Designing a nanobody against a phage coil containing protein

The target is a coil containing protein from unclassified Caudoviricetes: MSNITIKEEFLAGTSFKAAITEARDLSRRMSVAYVEFQFNGVTCNIGQDADLFLAEEDYRDGATRITYA

The starting binder is a nanobody (VHH) of 124 residues: QVQLVESGGGLVQAGGSLRLSCAASGRTFSIFIMGWFRQAPGKEREFVAAIIWSSGSTYYADSVKGRFTISRDNAKNTVYLQMNSLKPEDTAVYYCAAIARPSPLSSSLGDQYWGQGTQVTVSS

Computed backbone of the complex, before any changes:
């Protein structure tokens, strides 16, 4: 697995759940460590095995940085 | 549909250079991340380099950074991998891929296209 982080942007109106789901899928397809994006000012780094349930909980709880591998 | 045709592989001595090409047909690349991947015998396929077509942003595996350069030619719908300072460890089958950028609609998930692969052999 490469330790590469690819930066991406999602269209306005994308739900958080959709964004992290797409980011995990992209990290798998690219075989990279993370896909990084900004979501409503939150810095997200989502990897191939990211626990999306925990990511959603962190977002609801007001985290400013969400990172799951 | 997108078809990817790789070329430029071959046998080269260590320290040498090769330029791989990946010609695409069928549609514009504006929605794709274009990438090069490689697979050596007995190993998993690994990321080498990528270029986001729309922005031109590039990414490289640490093992090739400084030696390999990914680039594009919009007029020819072609992506290149310039490989310099080649090492025996670079020996692999190299694959070109077109990977759809993230979409809010699930119907565009999983769109990806792969070339047939081109062999690169670096002798010591």
């Amino acid at each position: 697995m490469s330790n590469i982080t690819i930066k991406e942007e999602f269209l306005a109106g994308t739900s958080f759940k959709a964004a992290i789901t797409e980011a995990r899928d992209l990290s798998r397809r690219m075989s990279v460590a993370y896909v990084e994006f900004q979501f409503n000012g939150v810095t997200c780094n989502i990897g191939q095995d990211a626990d999306l349930f925990l990511a959603e909980e962190d977002y609801r709880d007001g985290a400013t940085r969400i990172t799951y591998a | 549909q997108v078809q990817l045709v790789e070329s430029g592989g071959g046998l080269v001595q260590a320290g040498g250079s090769l330029r791989l090409s990946c010609a695409a047909s069928g549609r514009t690349f504006s929605i794709f991340i274009m990438g090069w991947f490689r697979q050596a015998p007995g190993k998993e396929r690994e990321f080498v380099a990528a270029i986001i077509w729309s922005s031109g942003s590039t990414y490289y595996a640490d093992s090739v950074k400084g030696r390999f350069t990914i680039s594009r030619d919009n007029a020819k719908n072609t992506v290149y991998l310039q490989m310099n300072s080649l090492k025996p460890e670079d020996t692999a089958v190299y694959y070109c891929a077109a990977i759809a950028r993230p979409s809010p609609l699930s119907s565009s998930l999983g769109d990806q296209y792969w070339g047939q692969g081109t062999q690169v052999t670096v002798s010591s």

The site combines a helical face (target Ala18, Glu22, Asp25, Leu26, Arg29 and Met30), a strand (target Ile4 to Glu8) and nearby loop residues such as target Leu11 and Val32. At the start, the binder's Tyr59 in CDR2 lies along the strand, Ile33 in CDR1 and the framework's Phe37 and Phe47 meet target Met30, and CDR3 reaches both helix and strand.

Numbering runs sequentially along each chain and follows no antibody scheme, and residues belong to the binder unless marked as the target's. Each round mutates the incumbent, the best design so far. All structures and binding outcomes here are computed predictions, and none comes from an experiment.

1. Q: What does Gly110Trp do in CDR3? A: It is predicted to be strongly deleterious, and the starting design stays. Gly110 only grazes target Asp25 and Arg29, and with tryptophan the binder cannot be placed reliably. A bulky ring may not fit so near the helix.

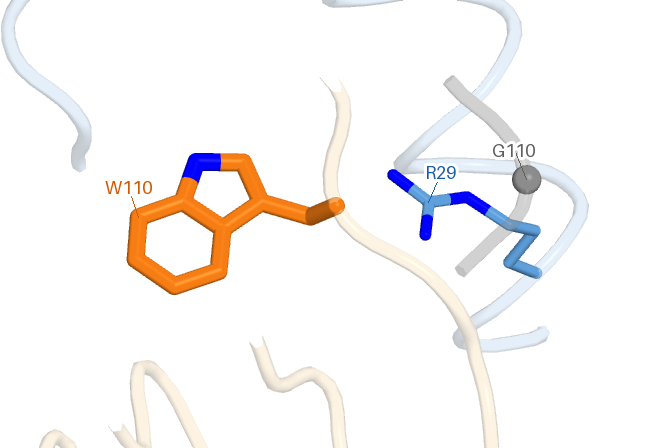
Gly110Trp is laid onto the earlier pose beside target Arg29, with the old residue gray, the new one orange and the target's blue. Dashes in these pictures mark polar contacts in a single prediction; some don't hold up in repeat predictions, and the text doesn't count them.

2. Q: How does Pro102Arg, also in CDR3, fare? A: The modelled interaction gets stronger, making this the incumbent. Pro102 rests against target Glu8, Phe10, Glu22 and Leu26, whereas arginine finds no lasting partner. Elsewhere, Phe32 gains contact with target Leu26, Tyr59 with target Thr5 and Ser107 with target Phe10. Ile33 leaves target Leu26, and the backbones of Ala100 and Asp111 lose hydrogen bonds to target Arg29. The benefit seems indirect, perhaps from the loops settling differently.

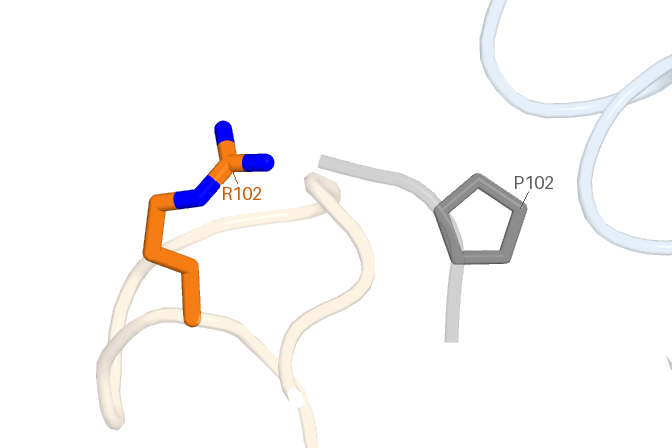
Pro102Arg is shown with the old binder laid onto the new pose.

3. Q: What follows from Gln112Met near the end of CDR3? A: The calculation favors it, and it is carried forward. Both side chains lie against target Arg29, so the contacts do not explain the gain. Methionine may better suit the nonpolar stem of that arginine.

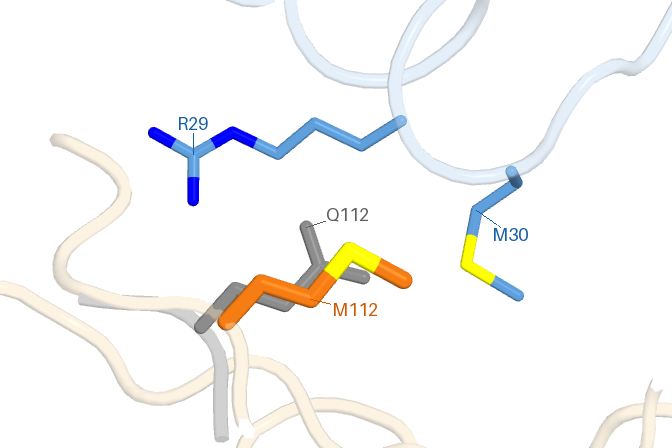
Gln112Met appears with target Arg29 and Met30.

4. Q: What happens with Ile33Leu/Leu109Gly, in CDR1 and CDR3? A: The modelled interaction gets much weaker, and the pair is dropped. Residue 33 still touches target Met30. Leu109, however, covers target Asp25, Leu26 and Arg29 and hydrogen bonds through its backbone to target Glu22, which glycine merely brushes. Phe32 and Ser107 also lose contacts, and Arg102 comes near the like charge of target Arg29. Uncovering the helix is a plausible cost, though this round cannot separate the mutations.

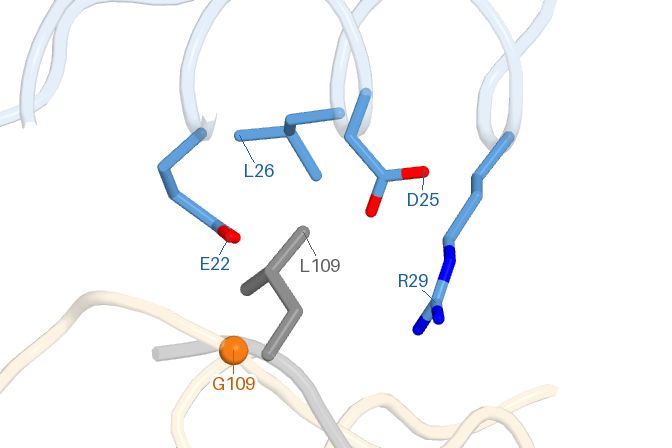
Leu109Gly is shown with target Glu22, Asp25, Leu26 and Arg29.

5. Q: How does Leu109Asp compare with the incumbent? A: It is strongly disfavored by the calculation, so leucine stays. No dependable complex emerges to replace the leucine's contacts with the helix. Aspartate probably both removes nonpolar packing and brings a negative charge near target Glu22 and Asp25.

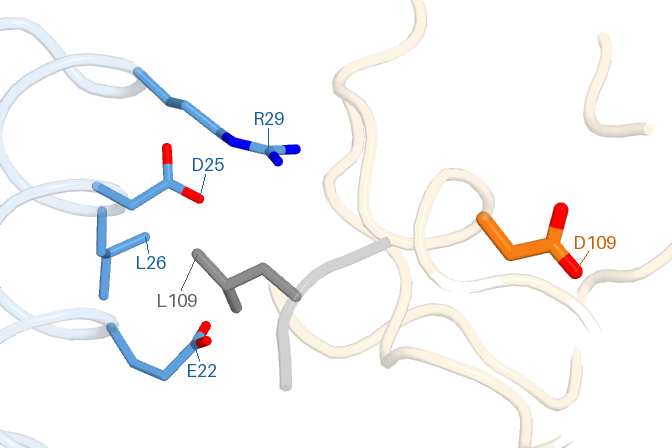
Leu109Asp is laid onto the earlier pose among target Glu22, Asp25, Leu26 and Arg29.

6. Q: What is the effect of Ile33Tyr/Gly110Gln? A: The pair is predicted to be highly deleterious and is discarded. In the incumbent, Ile33 meets target Met30 and the Gly110 backbone hydrogen bonds to target Arg29, while the variant's placement is uncertain. Both residues grow, so crowding at either could be responsible.

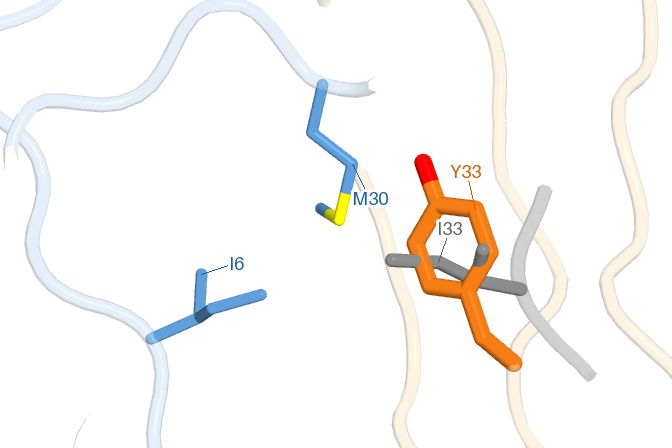
Ile33Tyr is drawn with target Ile6 and Met30.

7. Q: Where does Ile33Trp/Met112Gln lead? A: To a far weaker modelled interaction, leaving the incumbent in place. Ile33 and Met112 contact target Met30 and Arg29 respectively, but the variant has no trustworthy binding geometry. It undoes the favorable mutation of round 3 and adds a large ring at position 33, and both may contribute.

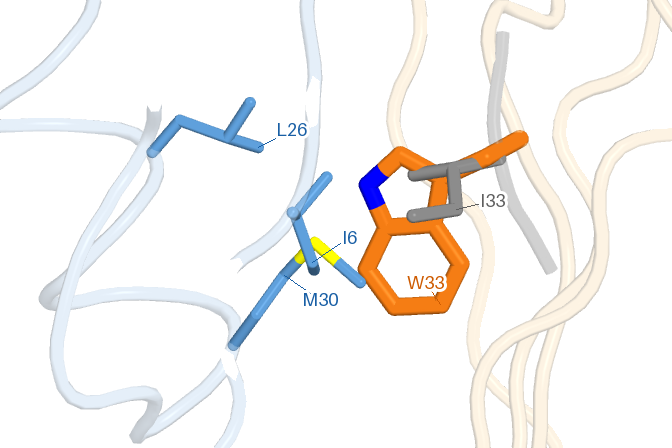
Ile33Trp appears beside target Ile6, Leu26 and Met30.

8. Q: What does Leu109Gly do alone? A: The calculation disfavors it, and it is not kept. The backbone hydrogen bond to target Glu22 survives, but packing against target Asp25, Leu26 and Arg29 disappears. Although Ile33 picks up target Leu26, Arg101 loses its salt bridge to target Glu8 and Arg102 approaches target Arg29. The leucine side chain thus appears to matter, and the larger loss in round 4 suggests that Ile33Leu adds its own cost there.

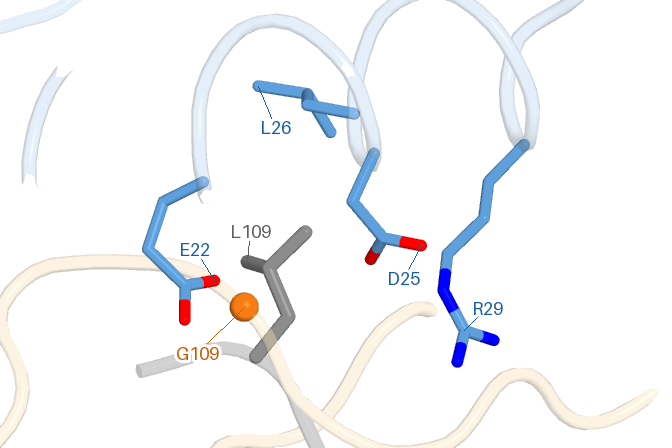
Leu109Gly is drawn against target Glu22, Asp25, Leu26 and Arg29.

9. Q: How does Ile33Pro/Tyr59Arg, in CDR1 and CDR2, turn out? A: It is heavily disfavored by the calculation and set aside. Ile33 touches target Met30, while Tyr59 lies across target Ile4, Thr5 and Ile6 and hydrogen bonds to the backbone of target Lys7. The variant cannot be positioned with confidence. Proline may distort CDR1, or arginine may be a poor substitute for a ring on this largely nonpolar patch.

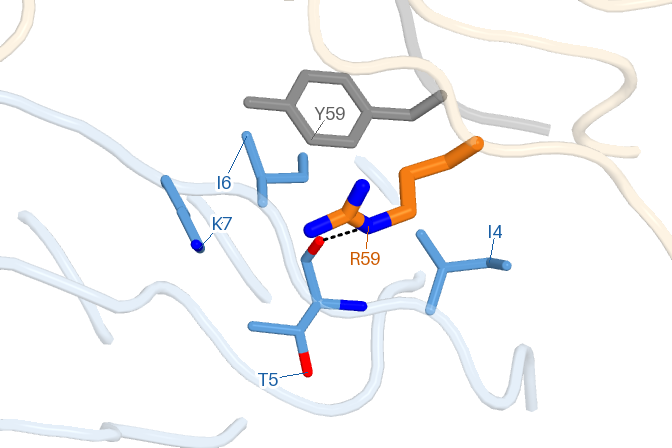
Tyr59Arg is shown along target Ile4, Thr5, Ile6 and Lys7.

10. Q: What comes of Ile52Met/Ser108Lys/Gly110Glu, spanning CDR2 and CDR3? A: The modelled interaction gets weaker, so none is retained. Residue 52 stays at the fringe of the target strand, residue 108 still skims target Glu22, and Glu110 keeps the backbone hydrogen bond to target Arg29. However, Ser107 loses its hydrogen bond to target Leu11, and Leu109 leaves target Asp25. CDR3 may shift, with no single mutation clearly responsible.

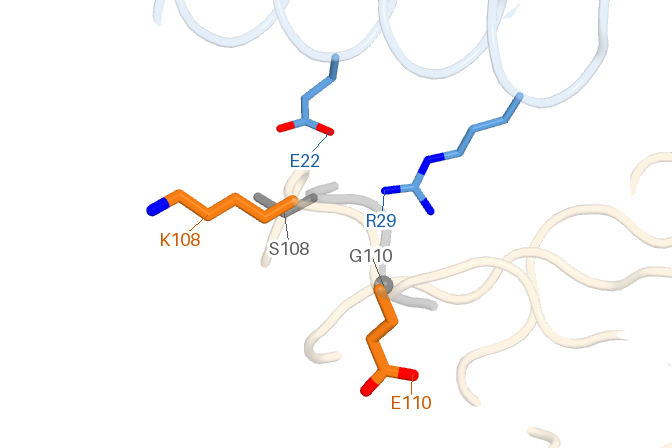
Gly110Glu and Ser108Lys appear with target Glu22 and Arg29.

11. Q: What about Ile52Trp/Ser107Val/Leu109Trp? A: This set is predicted to be very deleterious, and the incumbent stands. Ile52 hardly reaches target Ile6, but Ser107 contacts target Phe10 and bonds to the backbone of target Leu11, and Leu109 sits on the helix. No reliable arrangement is found for the variant. Valine lacks serine's hydroxyl, and either tryptophan could be too large.

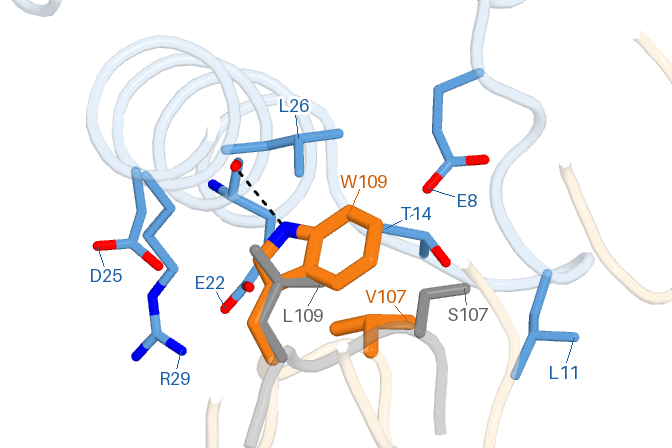
Leu109Trp and Ser107Val are shown with target residues including Leu11, Glu22, Leu26 and Arg29.

12. Q: How does the CDR3 stretch Ile99Val/Ala100Glu/Arg101Lys perform? A: It is predicted to be beneficial, and all three mutations enter the incumbent. Val99 keeps contact with target Arg29 but gives up target Met30, residue 100 has no stable partner before or after, and Lys101 preserves the salt bridge to target Glu8. Ser107 gains a hydrogen bond to target Thr14. The loop may sit better, though no one mutation can take the credit.

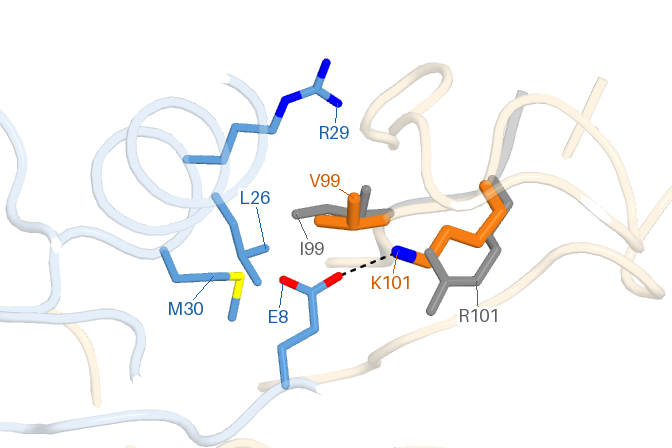
Ile99Val and Arg101Lys are drawn with target Glu8, Leu26, Arg29 and Met30.

13. Q: What results from Tyr59His/Gly110Tyr? A: The calculation strongly disfavors the pair, which is dropped. Tyr59 holds the target strand and the Gly110 backbone bonds to target Arg29, but the variant's structure is too uncertain to assign contacts. A ring at position 110 recalls round 1, and the shorter histidine may also fail to reach the backbone of target Lys7.

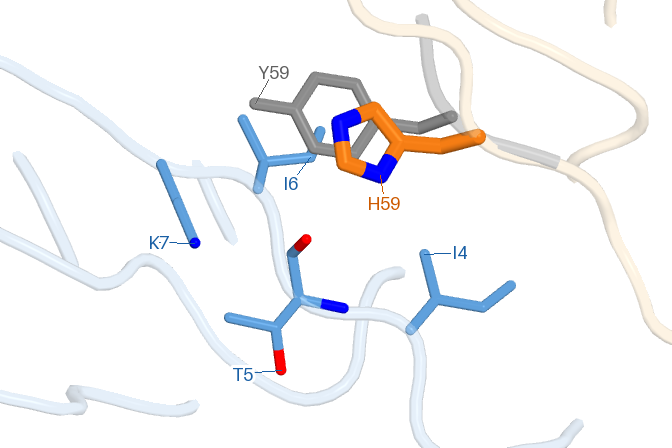
Tyr59His appears alongside target Ile4, Thr5, Ile6 and Lys7.

14. Q: How does CDR3 respond to Ser106Lys/Met112Trp? A: The modelled interaction becomes much weaker, and neither mutation is kept. Ser106 makes only glancing contact with target Leu11, and Met112 leans on target Arg29. The variant settles into no convincing complex. Tryptophan may be too bulky where flexible methionine fits, but lysine cannot be ruled out.

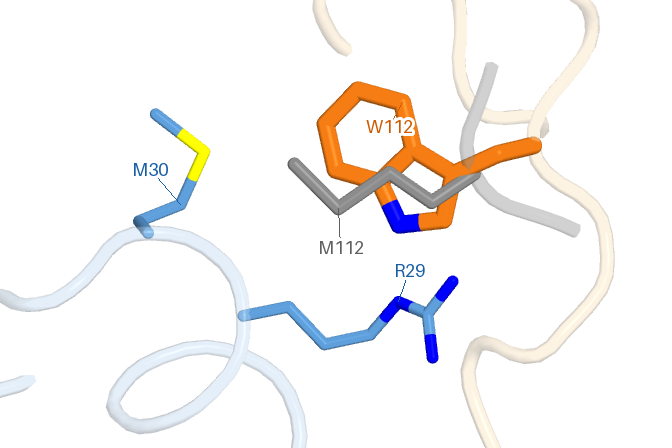
Met112Trp is shown near target Arg29 and Met30.

15. Q: What does Glu100Ala/Leu105Gly/Met112Gln do? A: It is predicted to be deleterious, so the incumbent remains. Residue 100 still lacks a steady partner, and residue 105 stays marginal to target Leu11. Gln112 keeps the packing against target Arg29 and adds a hydrogen bond to its backbone, while Ser107 loses target Phe10. The result agrees with the preference for methionine in round 3 without isolating it, and shows that an added hydrogen bond need not improve a design.

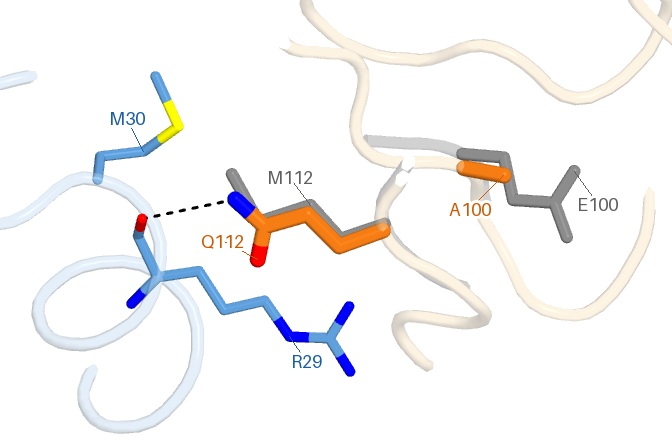
Met112Gln and Glu100Ala appear with target Arg29 and Met30.

16. Q: What is the outcome of Trp53Val in CDR2? A: The modelled interaction weakens sharply, and tryptophan stays. Neither residue makes a persistent target contact, yet Phe32 loses target Glu8 and Leu26, and Ile33 loses target Met30. Trp53 probably supports CDR1 from within the binder, holding those side chains in place.

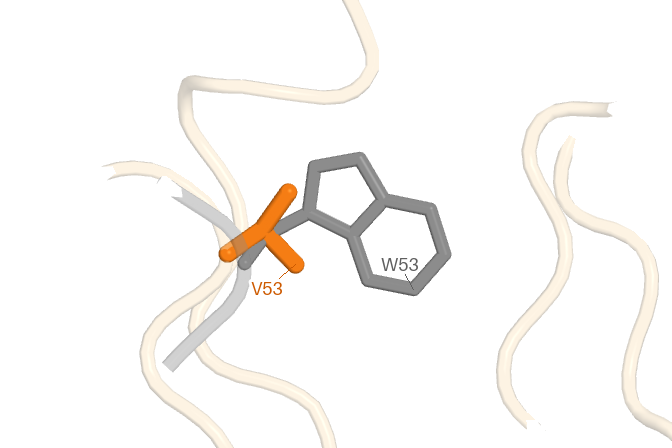
Trp53Val is shown with no target residue near enough to draw.

17. Q: How does Phe32Arg/Ser107Arg, in CDR1 and CDR3, fare? A: It is strongly disfavored by the calculation and discarded. Residue 32 trades packing on target Glu8 and Leu26 for salt bridges to target Glu8 and Glu22. Residue 107 loses target Phe10, Leu11 and Thr14, Lys101 loses its bridge to target Glu8, and Ile33 leaves target Met30. Leu109 now packs against target Glu22 instead of hydrogen bonding to it. The new charge pairs apparently fail to repay these losses.

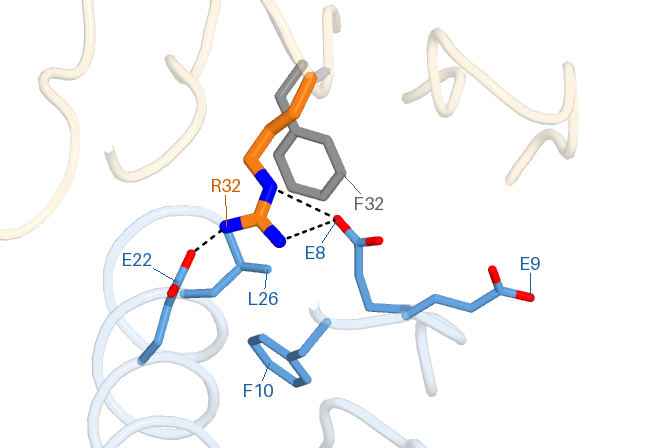
Phe32Arg is drawn among target Glu8, Glu9, Phe10, Glu22 and Leu26.

18. Q: What follows from Ile33Leu/Gly110Ser? A: The pair is predicted to be highly deleterious and is not adopted. Leu33 still meets target Met30, and Ser110 keeps the bond to target Arg29 while adding hydrogen bonding to target Glu22. Val99, Arg102 and Pro104 gain packing, but Phe32 loses target Leu26, Lys101 its bridge to target Glu8, and Ser107 target Phe10. The interface seems to rearrange unfavorably, and either mutation could be the cause.

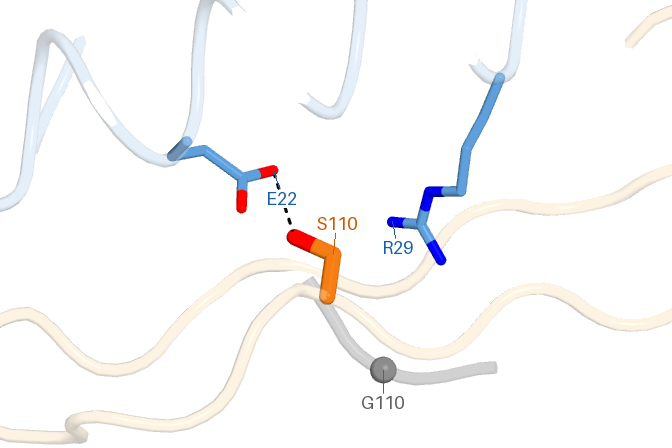
Gly110Ser appears with target Glu22 and Arg29.

19. Q: What happens with Ile52Met/Arg102Pro? A: The calculation favors the pair, which joins the incumbent. Met52 only skirts target Ile6 and now Lys7, and neither residue at 102 holds a steady contact. Lys101 gains packing and a salt bridge with target Glu22, while Ser107 exchanges target Phe10, Leu11 and Thr14 for target Ala18. CDR3 seems to move toward the helix. Although this reverses round 2, proline does not recover its original contacts, so its effect may depend on the surrounding mutations, or Met52 may supply the gain.

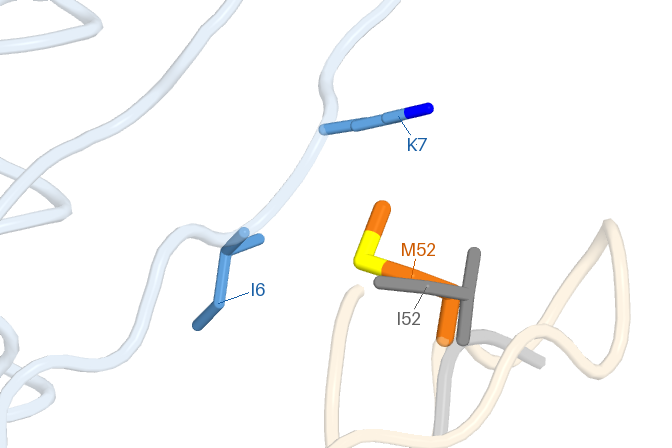
Ile52Met is shown beside target Ile6 and Lys7.

The best design is that of round 19, which differs from the start by Ile52Met/Ile99Val/Ala100Glu/Arg101Lys/Gln112Met. Its modelled interaction is far stronger than the starting one, and its interface is predicted with confidence.

Its sequence is: QVQLVESGGGLVQAGGSLRLSCAASGRTFSIFIMGWFRQAPGKEREFVAAIMWSSGSTYYADSVKGRFTISRDNAKNTVYLQMNSLKPEDTAVYYCAAVEKPSPLSSSLGDMYWGQGTQVTVSS

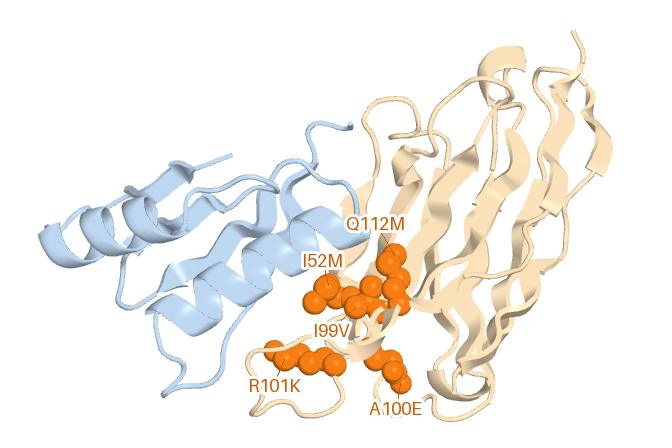
The whole final complex shows the target in pale blue and the binder in pale orange, with side chains that differ from the start as orange spheres.

On the target helix, the predictions favor nonpolar side chains of moderate size. Leu109 lies across target Glu22, Asp25, Leu26 and Arg29, and Met112 and Val99 also pack against target Arg29. Single mutations support the leucine and the methionine. Glycine is preferred at 110, where the backbone bonds to target Arg29. The best design also has a positive Lys101 paired with target Glu22 and a small Ser107 against target Ala18.

Across the rest of the site, the favored designs keep aromatic Phe32 on target Glu8 and Leu26, branched Ile33 on target Met30, and Tyr59 along the strand with its hydrogen bond to target Lys7, although these positions are only ever mutated together with others. Phe37 and Phe47, never mutated, add framework packing on target Met30, Ile4 and Val32. Trp53 is favored despite having no steady target contact.

The predictions argue against stripping or charging the side chain at 109, placing a ring at 110, shrinking Trp53 or replacing Ile33. They also disfavor designs that gain salt bridges or hydrogen bonds while giving up the packing of Phe32 on target Leu26.